# Designing a nanobody against an Nbr1 FW domain-containing protein

Target, from a Pseudoalteromonas Nbr1 FW domain-containing protein: MDLELKTGYGTKFIKDVTIPDGSPIAVNTSFIKTWRVQNVGTIAWQNKRLQRVTPQDPNLCYSVNSVELPTVRPGEVIDISVEFTTPPYPGTCRTDWKMVDLNGNFTFPSKQGLYSIIHVVEATL

Starting binder, a 125-residue nanobody: EVQLVESGGGLVQPGGSLRLSCAASGFTISTSLMAWFRQAPGKEREGVSGISTARGTTYYADSVKGRFTISSDNAKNTVYLQMNSLRPEDTAVYYCARAYAISPDISSPENVDYWGKGTLVTVSS

Predicted starting complex, target first:
């Protein structure tokens, strides 16, 4: 059961606008991940943030802990972007993100959320 | 719609200086990865410099380190490339770019999602 539908909140993931899953990205590289999402509920998203739920870790991609979201009315589509920096050694870098209100409460507690997953590779000489 | 408009190219003698400007519209550079590339006749387009405008981190190709400086003015939505101590081998069309990834050596033009039209720089006696 989707508890969010009872509150009038609804979200739909549309696409990865940048950085498809498993993209190879070199070490020490800055990149922008952009997700496209749609408000499919009956209530506007107001005073919301997209919050990283994967702890900061030197073995993972660095990012800010959250980004502010604009007001998104029912039916509207937005792109959400986060800048990351890859660590200095190869590996898989996955980060997960969820929408929160100003108090840190999840807007979609039963949803997986958004994620970025890339393969960090050695720089080519 | 996204536009990148370069200006400031021209003819200059060896040892001279030029300042290139890239005025952006249709997006806000303050959360973007921006770069300059160049292409000399008969050569592949190569990275020159890059900037994370959000973090202020700058990147330079080895061939221009110490001579070129990238900067941004977020209030004017504009990126600059100050080119000092110019050499004949700096002769090229210089392109402003918005990128979704920038590595430290700026080696990947395939990470550019929008190119400007370019401005010609000629360094000659």
């Amino acid at each position: 059961m989707d508890l969010e539908l009872k509150t009038g909140y609804g979200t739909k993931f549309i696409k990865d606008v940048t950085i498809p899953d498993g993209s190879p990205i070199a070490v020490n590289t800055s990149f922008i991940k952009t997700w496209r999402v749609q408000n499919v509920g009956t209530i506007a998203w107001q005073n919301k943030r997209l919050q990283r739920v994967t702890p900061q870790d030197p073995n993972l991609c660095y990012s800010v802990n959250s980004v502010e979201l604009p007001t998104v009315r029912p039916g509207e589509v937005i792109d959400i972007s986060v800048e990351f920096t890859t660590p200095p050694y190869p590996g898989t870098c996955r980060t997960d993100w969820k929408m929160v209100d100003l108090n840190g409460n999840f807007t979609f507690p039963s949803k997986q959320g958004l994620y970025s997953i890339i393969h960090v590779v050695e720089a080519t000489l | 719609e996204v536009q990148l408009v370069e200006s400031g190219g021209g003819l200059v003698q060896p040892g001279g200086s030029l300042r290139l400007s890239c005025a952006a519209s249709g997006f806000t550079i303050s959360t973007s990865l921006m770069a300059w590339f160049r292409q000399a006749p008969g050569k592949e387009r190569e990275g020159v410099s890059g900037i994370s405008t959000a973090r202020g981190t700058t990147y330079y190709a080895d061939s221009v380190k110490g001579r070129f400086t990238i900067s941004s003015d977020n209030a004017k939505n504009t990126v600059y490339l100050q080119m000092n101590s110019l050499r004949p081998e700096d002769t090229a069309v210089y392109y402003c770019a918005r990128a979704y990834a920038i590595s430290p050596d700026i080696s990947s033009p395939e990470n550019v999602d929008y190119w400007g039209k370019g401005t010609l720089v000629t360094v000659s006696s």

The site centres on the target's strand residues Asn28 to Ile32, with Ile25, Glu83 and Thr85 also in strands and Thr18, Ile19 and Tyr62 in loops. The nanobody meets it with all three binding loops: Leu33 in CDR1, Ser52, Arg55 and Tyr59 in CDR2, and Tyr100 to Pro104 in CDR3.

Numbering runs sequentially along each chain, not by an antibody scheme, and residues below are the binder's unless assigned to the target. Each round mutates the baseline, the best design so far. All structures and binding outcomes are computational estimates, and none has been measured.

1. Is binding lost with Ile102→Thr? Yes, predicted binding declines sharply, and the starting design remains the baseline. Ile102 makes a backbone-to-backbone hydrogen bond with target Ser30, whereas the variant cannot be placed reliably on the target. Threonine has the same backbone groups, so that bond alone does not explain the loss. A smaller, more polar side chain may support the loop less well.

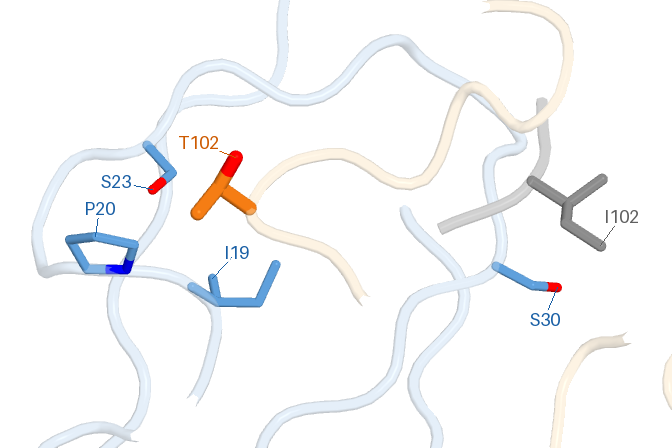
Ile102→Thr laid onto the earlier design's pose, with the old side chain gray, the new one orange, and target Ile19, Pro20, Ser23 and Ser30 blue. Here and below, any dashes link polar atoms that lie close in one sampled model; the text counts only contacts that most of the models share.

2. Is binding enhanced by Ala101→Ile with Ser108→Asn? Yes, it is predicted to be enhanced, and both mutations enter the baseline. Ala101 rests against target Phe31, while the longer isoleucine reaches target Ile19, a good nonpolar match. Position 108 has no lasting contact before or after, so Ile101 is the likelier cause, though it is not tested alone. The gain comes even as Arg55 loses its salt bridge, hydrogen bond and packing with target Glu83.

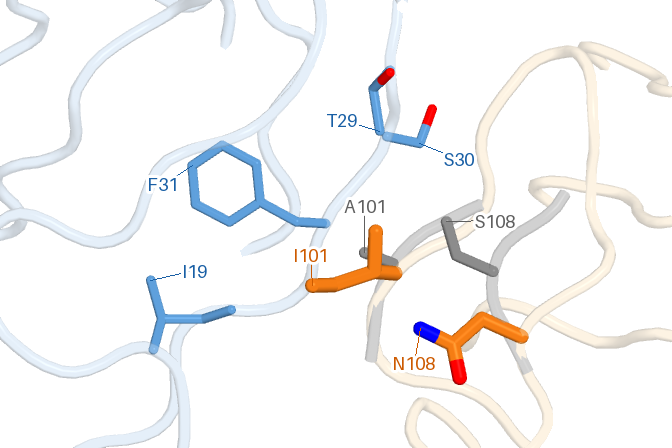
Ala101→Ile and Ser108→Asn, with target Ile19, Thr29, Ser30 and Phe31.

3. What happens to affinity when Tyr100→Trp is introduced? Computed affinity holds about steady, and Tyr100 stays. Both residues lie against target Thr18 and hydrogen-bond, backbone to backbone, with target Ile32. The larger ring apparently adds nothing useful.

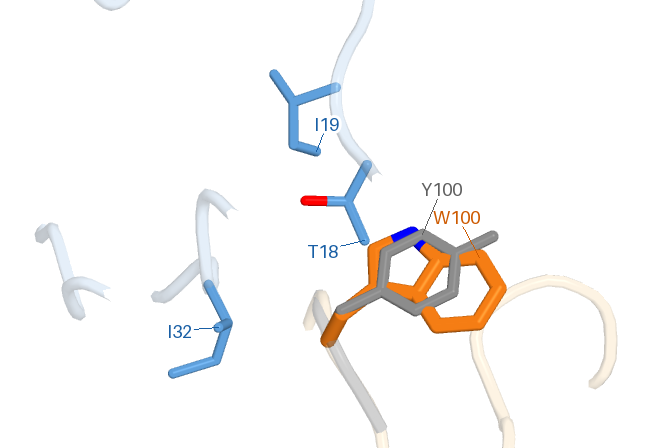
Tyr100→Trp, with target Thr18, Ile19 and Ile32.

4. Does Ile101→Tyr reduce the binder's affinity? Yes, it greatly reduces predicted affinity, so Ile101 is kept. Isoleucine nestles against target Ile19, but with tyrosine no dependable binding arrangement emerges. The long, rigid ring and its hydroxyl may not fit this nonpolar spot.

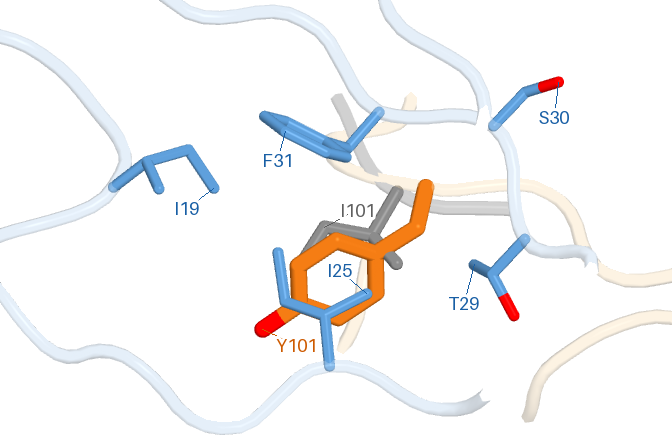
Ile101→Tyr, with target Ile19, Ile25 and Thr29 to Phe31.

5. Would the Ser103→Gly variant bind more weakly than the baseline, or more strongly? Much more strongly, by prediction, and it becomes the baseline. Serine sits against target Thr29, whereas glycine only grazes target Asn28 and Thr29. Meanwhile, Ile101 gains contact with target Ile25. Glycine has no side chain and allows unusual backbone angles, which may let the loop settle its nonpolar neighbour more snugly.

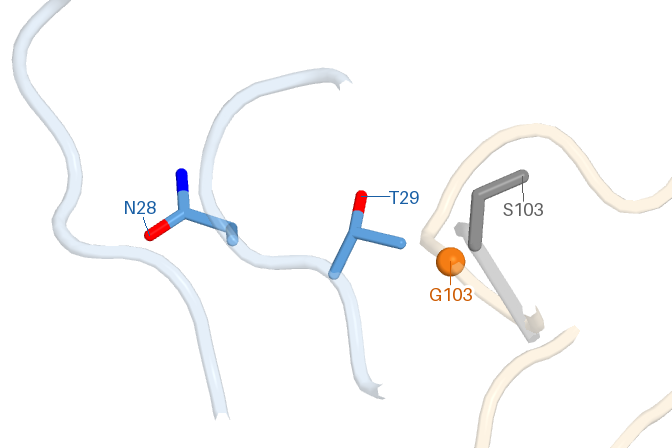
Ser103→Gly, with target Asn28 and Thr29.

6. With Ile101→Gln, does the binder become less sticky toward the target? Yes, it is modelled as less sticky, and the mutation is dropped. Isoleucine contacts target Ile19 and Ile25, while glutamine lies against target Ile25, Thr29 and Phe31. Its polar amide is probably a poor substitute among hydrophobic side chains, since it must shed water without a compensating hydrogen bond.

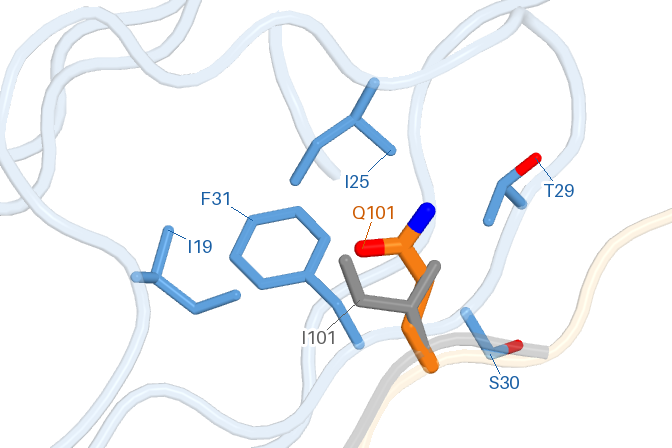
Ile101→Gln, with target Ile19, Ile25 and Thr29 to Phe31.

7. Is binding lost with Tyr100→His and Ile102→Val? No, predicted binding is roughly preserved, and the baseline stands. His100 keeps contact with target Thr18, though not target Ile19, and both backbone hydrogen bonds, to target Ile32 and Ser30, survive. Valine is shaped much like the threonine of round 1, which suggests that polarity, more than size, is the trouble there.

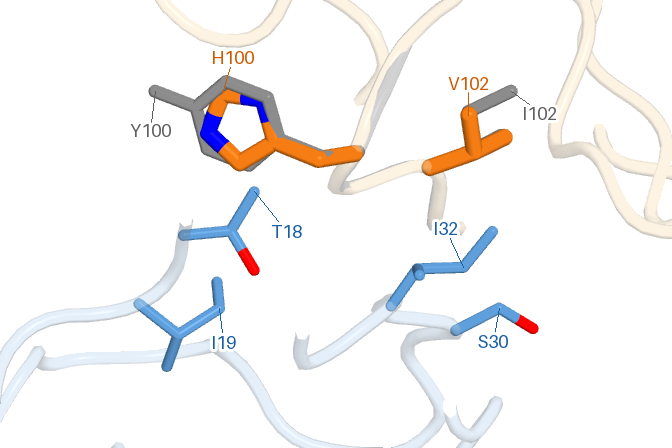
Tyr100→His and Ile102→Val, with target Thr18, Ile19, Ser30 and Ile32.

8. Is binding enhanced by Leu33→Thr? No, computed binding is greatly diminished, so Leu33 stays. Leucine spans target Ser30, Phe31, Ile32 and Glu83, of which threonine reaches only Ile32. Tyr100 also loses target Ile19, and renewed contacts between Arg55 and target Glu83 do not compensate. Threonine seems too short and polar to cover this central patch.

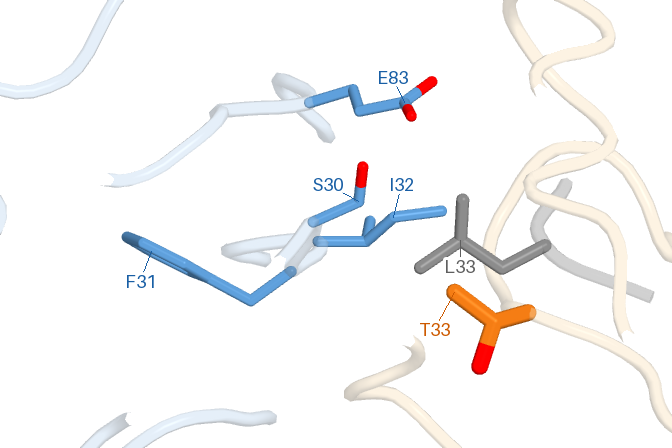
Leu33→Thr, with target Ser30, Phe31, Ile32 and Glu83.

9. What happens to affinity when Ser52→Asp and Tyr100→Lys are introduced? Predicted affinity falls steeply, and neither is kept. Ser52 hydrogen-bonds to target Glu83, whereas aspartate bonds to target Ser30 and brings a negative charge near that glutamate. Lys100 keeps the backbone bond and target Thr18 but loses target Ile19. The binder shifts, parting Leu33 from target Glu83, Tyr59 from target Ser30 and Pro104 from target Asn28. Charge repulsion is a plausible cause, although the lysine may contribute.

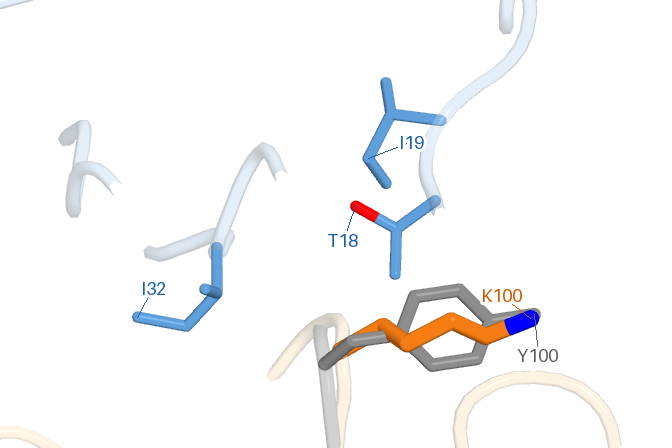
Tyr100→Lys, with target Thr18, Ile19 and Ile32.

10. Do Pro104→Arg and Asp105→Met reduce affinity? Yes, they are expected to reduce it, and the baseline is unchanged. Proline leans on target Asn28, while arginine finds no stable partner. Methionine settles against target Thr124, which aspartate only brushes. That gain may be too small to repay the loss of proline's contact and rigidity.

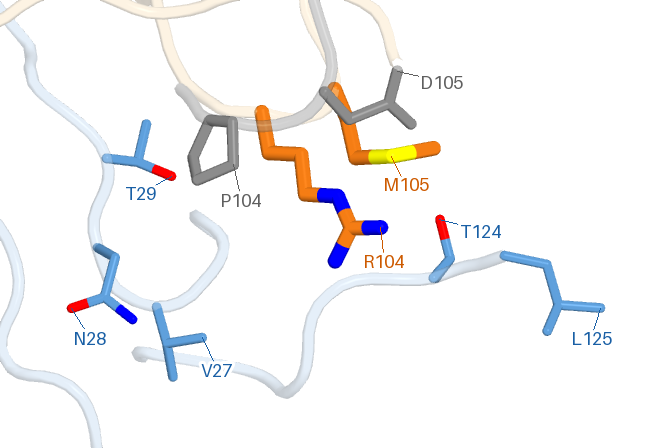
Pro104→Arg and Asp105→Met, with target Val27 to Thr29, Thr124 and Leu125.

11. Would a variant with Tyr59→Thr and Gly103→Tyr bind more weakly than the baseline, or more strongly? Far more weakly, the prediction says, so it is set aside. Threonine loses the hydrogen bond from Tyr59 to target Ser30. Tyr103 presses on target Ala26 and Thr29, where glycine makes only glancing contact. The missing bond, the loss of glycine's flexibility or both could be responsible.

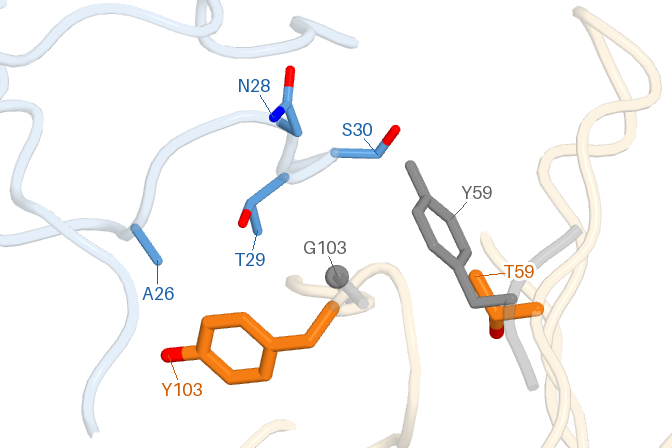
Gly103→Tyr and Tyr59→Thr, with target Ala26 and Asn28 to Ser30.

12. With Tyr59→His and Ile102→Tyr, does the binder become less sticky? Yes, it is predicted to be far less sticky, and both are discarded. In the baseline, both positions hydrogen-bond to target Ser30, but the variant's placement is too uncertain to read contacts from. Histidine may fall short of that serine, or tyrosine may crowd position 102.

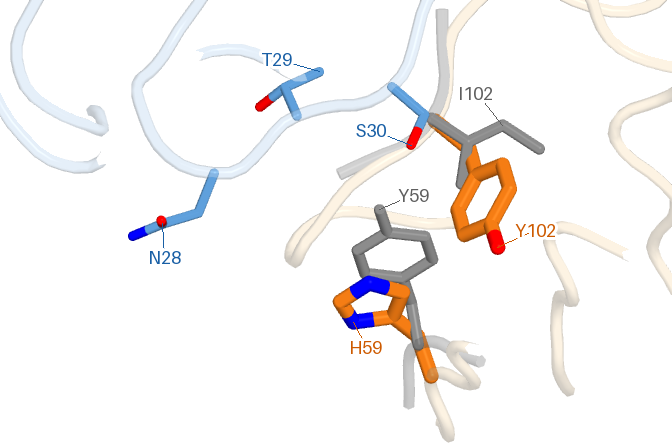
Ile102→Tyr and Tyr59→His, with target Asn28, Thr29 and Ser30.

13. Is binding lost with Ala54→Lys and Tyr59→Leu? Yes, modelled binding declines sharply, and the baseline holds. Ala54 skims target Glu83, and lysine merely skims it and target Val64, forming no salt bridge. Leucine's side chain cannot hydrogen-bond to target Ser30. Every variant replacing Tyr59 fares badly, which suggests its reach and hydroxyl matter, though each carries a second mutation.

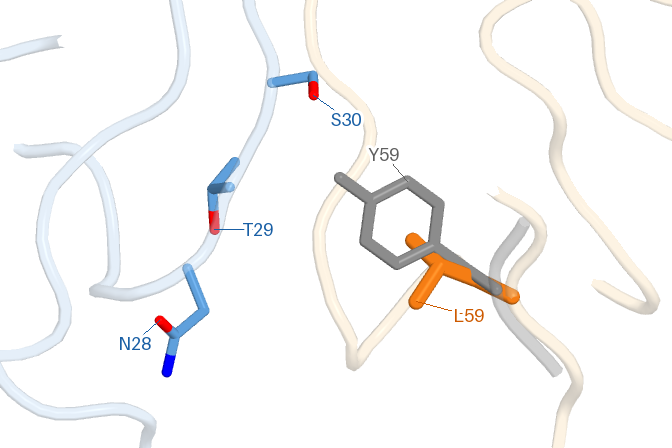
Tyr59→Leu, with target Asn28, Thr29 and Ser30.

14. Is binding enhanced by Ser52→Asn with Arg55→Lys? No, predicted binding is much diminished, and neither is adopted. Asn52 contacts and hydrogen-bonds to target Ser30, giving up serine's bond to target Glu83. Arginine lies against target Tyr62 and bonds to target Thr85, which lysine hardly reaches. Ile101 also loses target Ile25. Polarity and charge are conserved, so side-chain geometry probably matters at one or both positions.

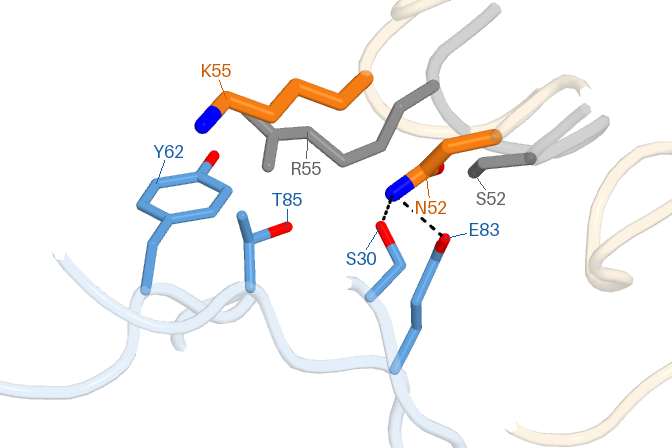
Ser52→Asn and Arg55→Lys, with target Ser30, Tyr62, Glu83 and Thr85.

15. What happens to affinity when Leu33→Gln and Ile102→Leu are introduced? Computed affinity falls a long way, and the baseline stays. Gln33 keeps leucine's partners and adds a hydrogen bond to the backbone of target Phe31. Leu102 keeps its backbone bond to target Ser30, but Tyr59 loses its own bond to that serine. Burying a polar amide at 33 may cost more than the new bond returns, or position 102 may need branching next to the backbone.

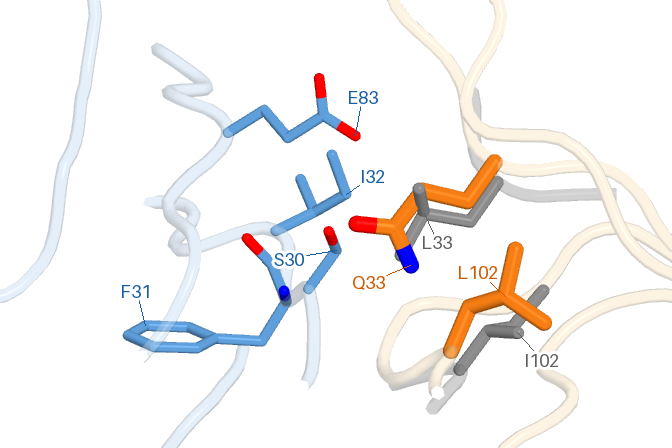
Leu33→Gln and Ile102→Leu, with target Ser30, Phe31, Ile32 and Glu83.

The best design comes from round 5 and carries Ala101→Ile, Ser103→Gly and Ser108→Asn. It is predicted to bind far better than the start, with a confidently modelled interface.

Final binder: EVQLVESGGGLVQPGGSLRLSCAASGFTISTSLMAWFRQAPGKEREGVSGISTARGTTYYADSVKGRFTISSDNAKNTVYLQMNSLRPEDTAVYYCARAYIIGPDISNPENVDYWGKGTLVTVSS

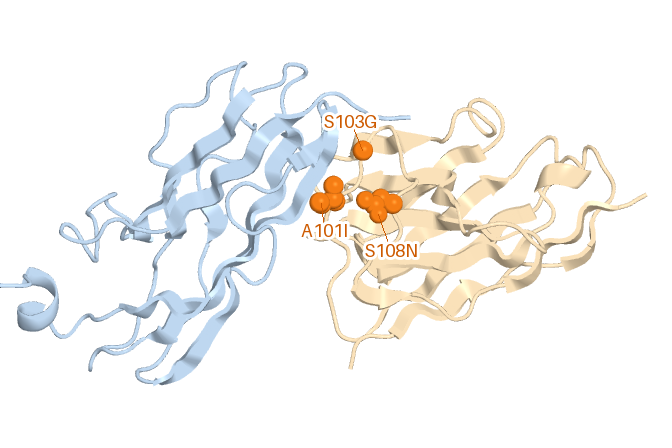
The whole final complex, with the target pale blue, the binder pale orange and the side chains that differ from the start as orange spheres.

The predictions favor a binder whose CDR3 backbone pairs with the target strand, position 100 with target Ile32 and 102 with target Ser30. Position 100 accepts several aromatic rings, while 102 appears to want isoleucine or valine. They also favor medium-sized nonpolar side chains, Leu33 across the strand and Ile101 against target Ile19 and Ile25, along with glycine at 103. Paired mutations suggest keeping Pro104 against target Asn28 and preserving the hydrogen bonds from Ser52, Arg55 and Tyr59 to target Glu83, Thr85 and Ser30, respectively. The predictions argue against polar side chains at 33, 101 and 102, a bulky ring at 101 and, less certainly, negative charge beside target Glu83.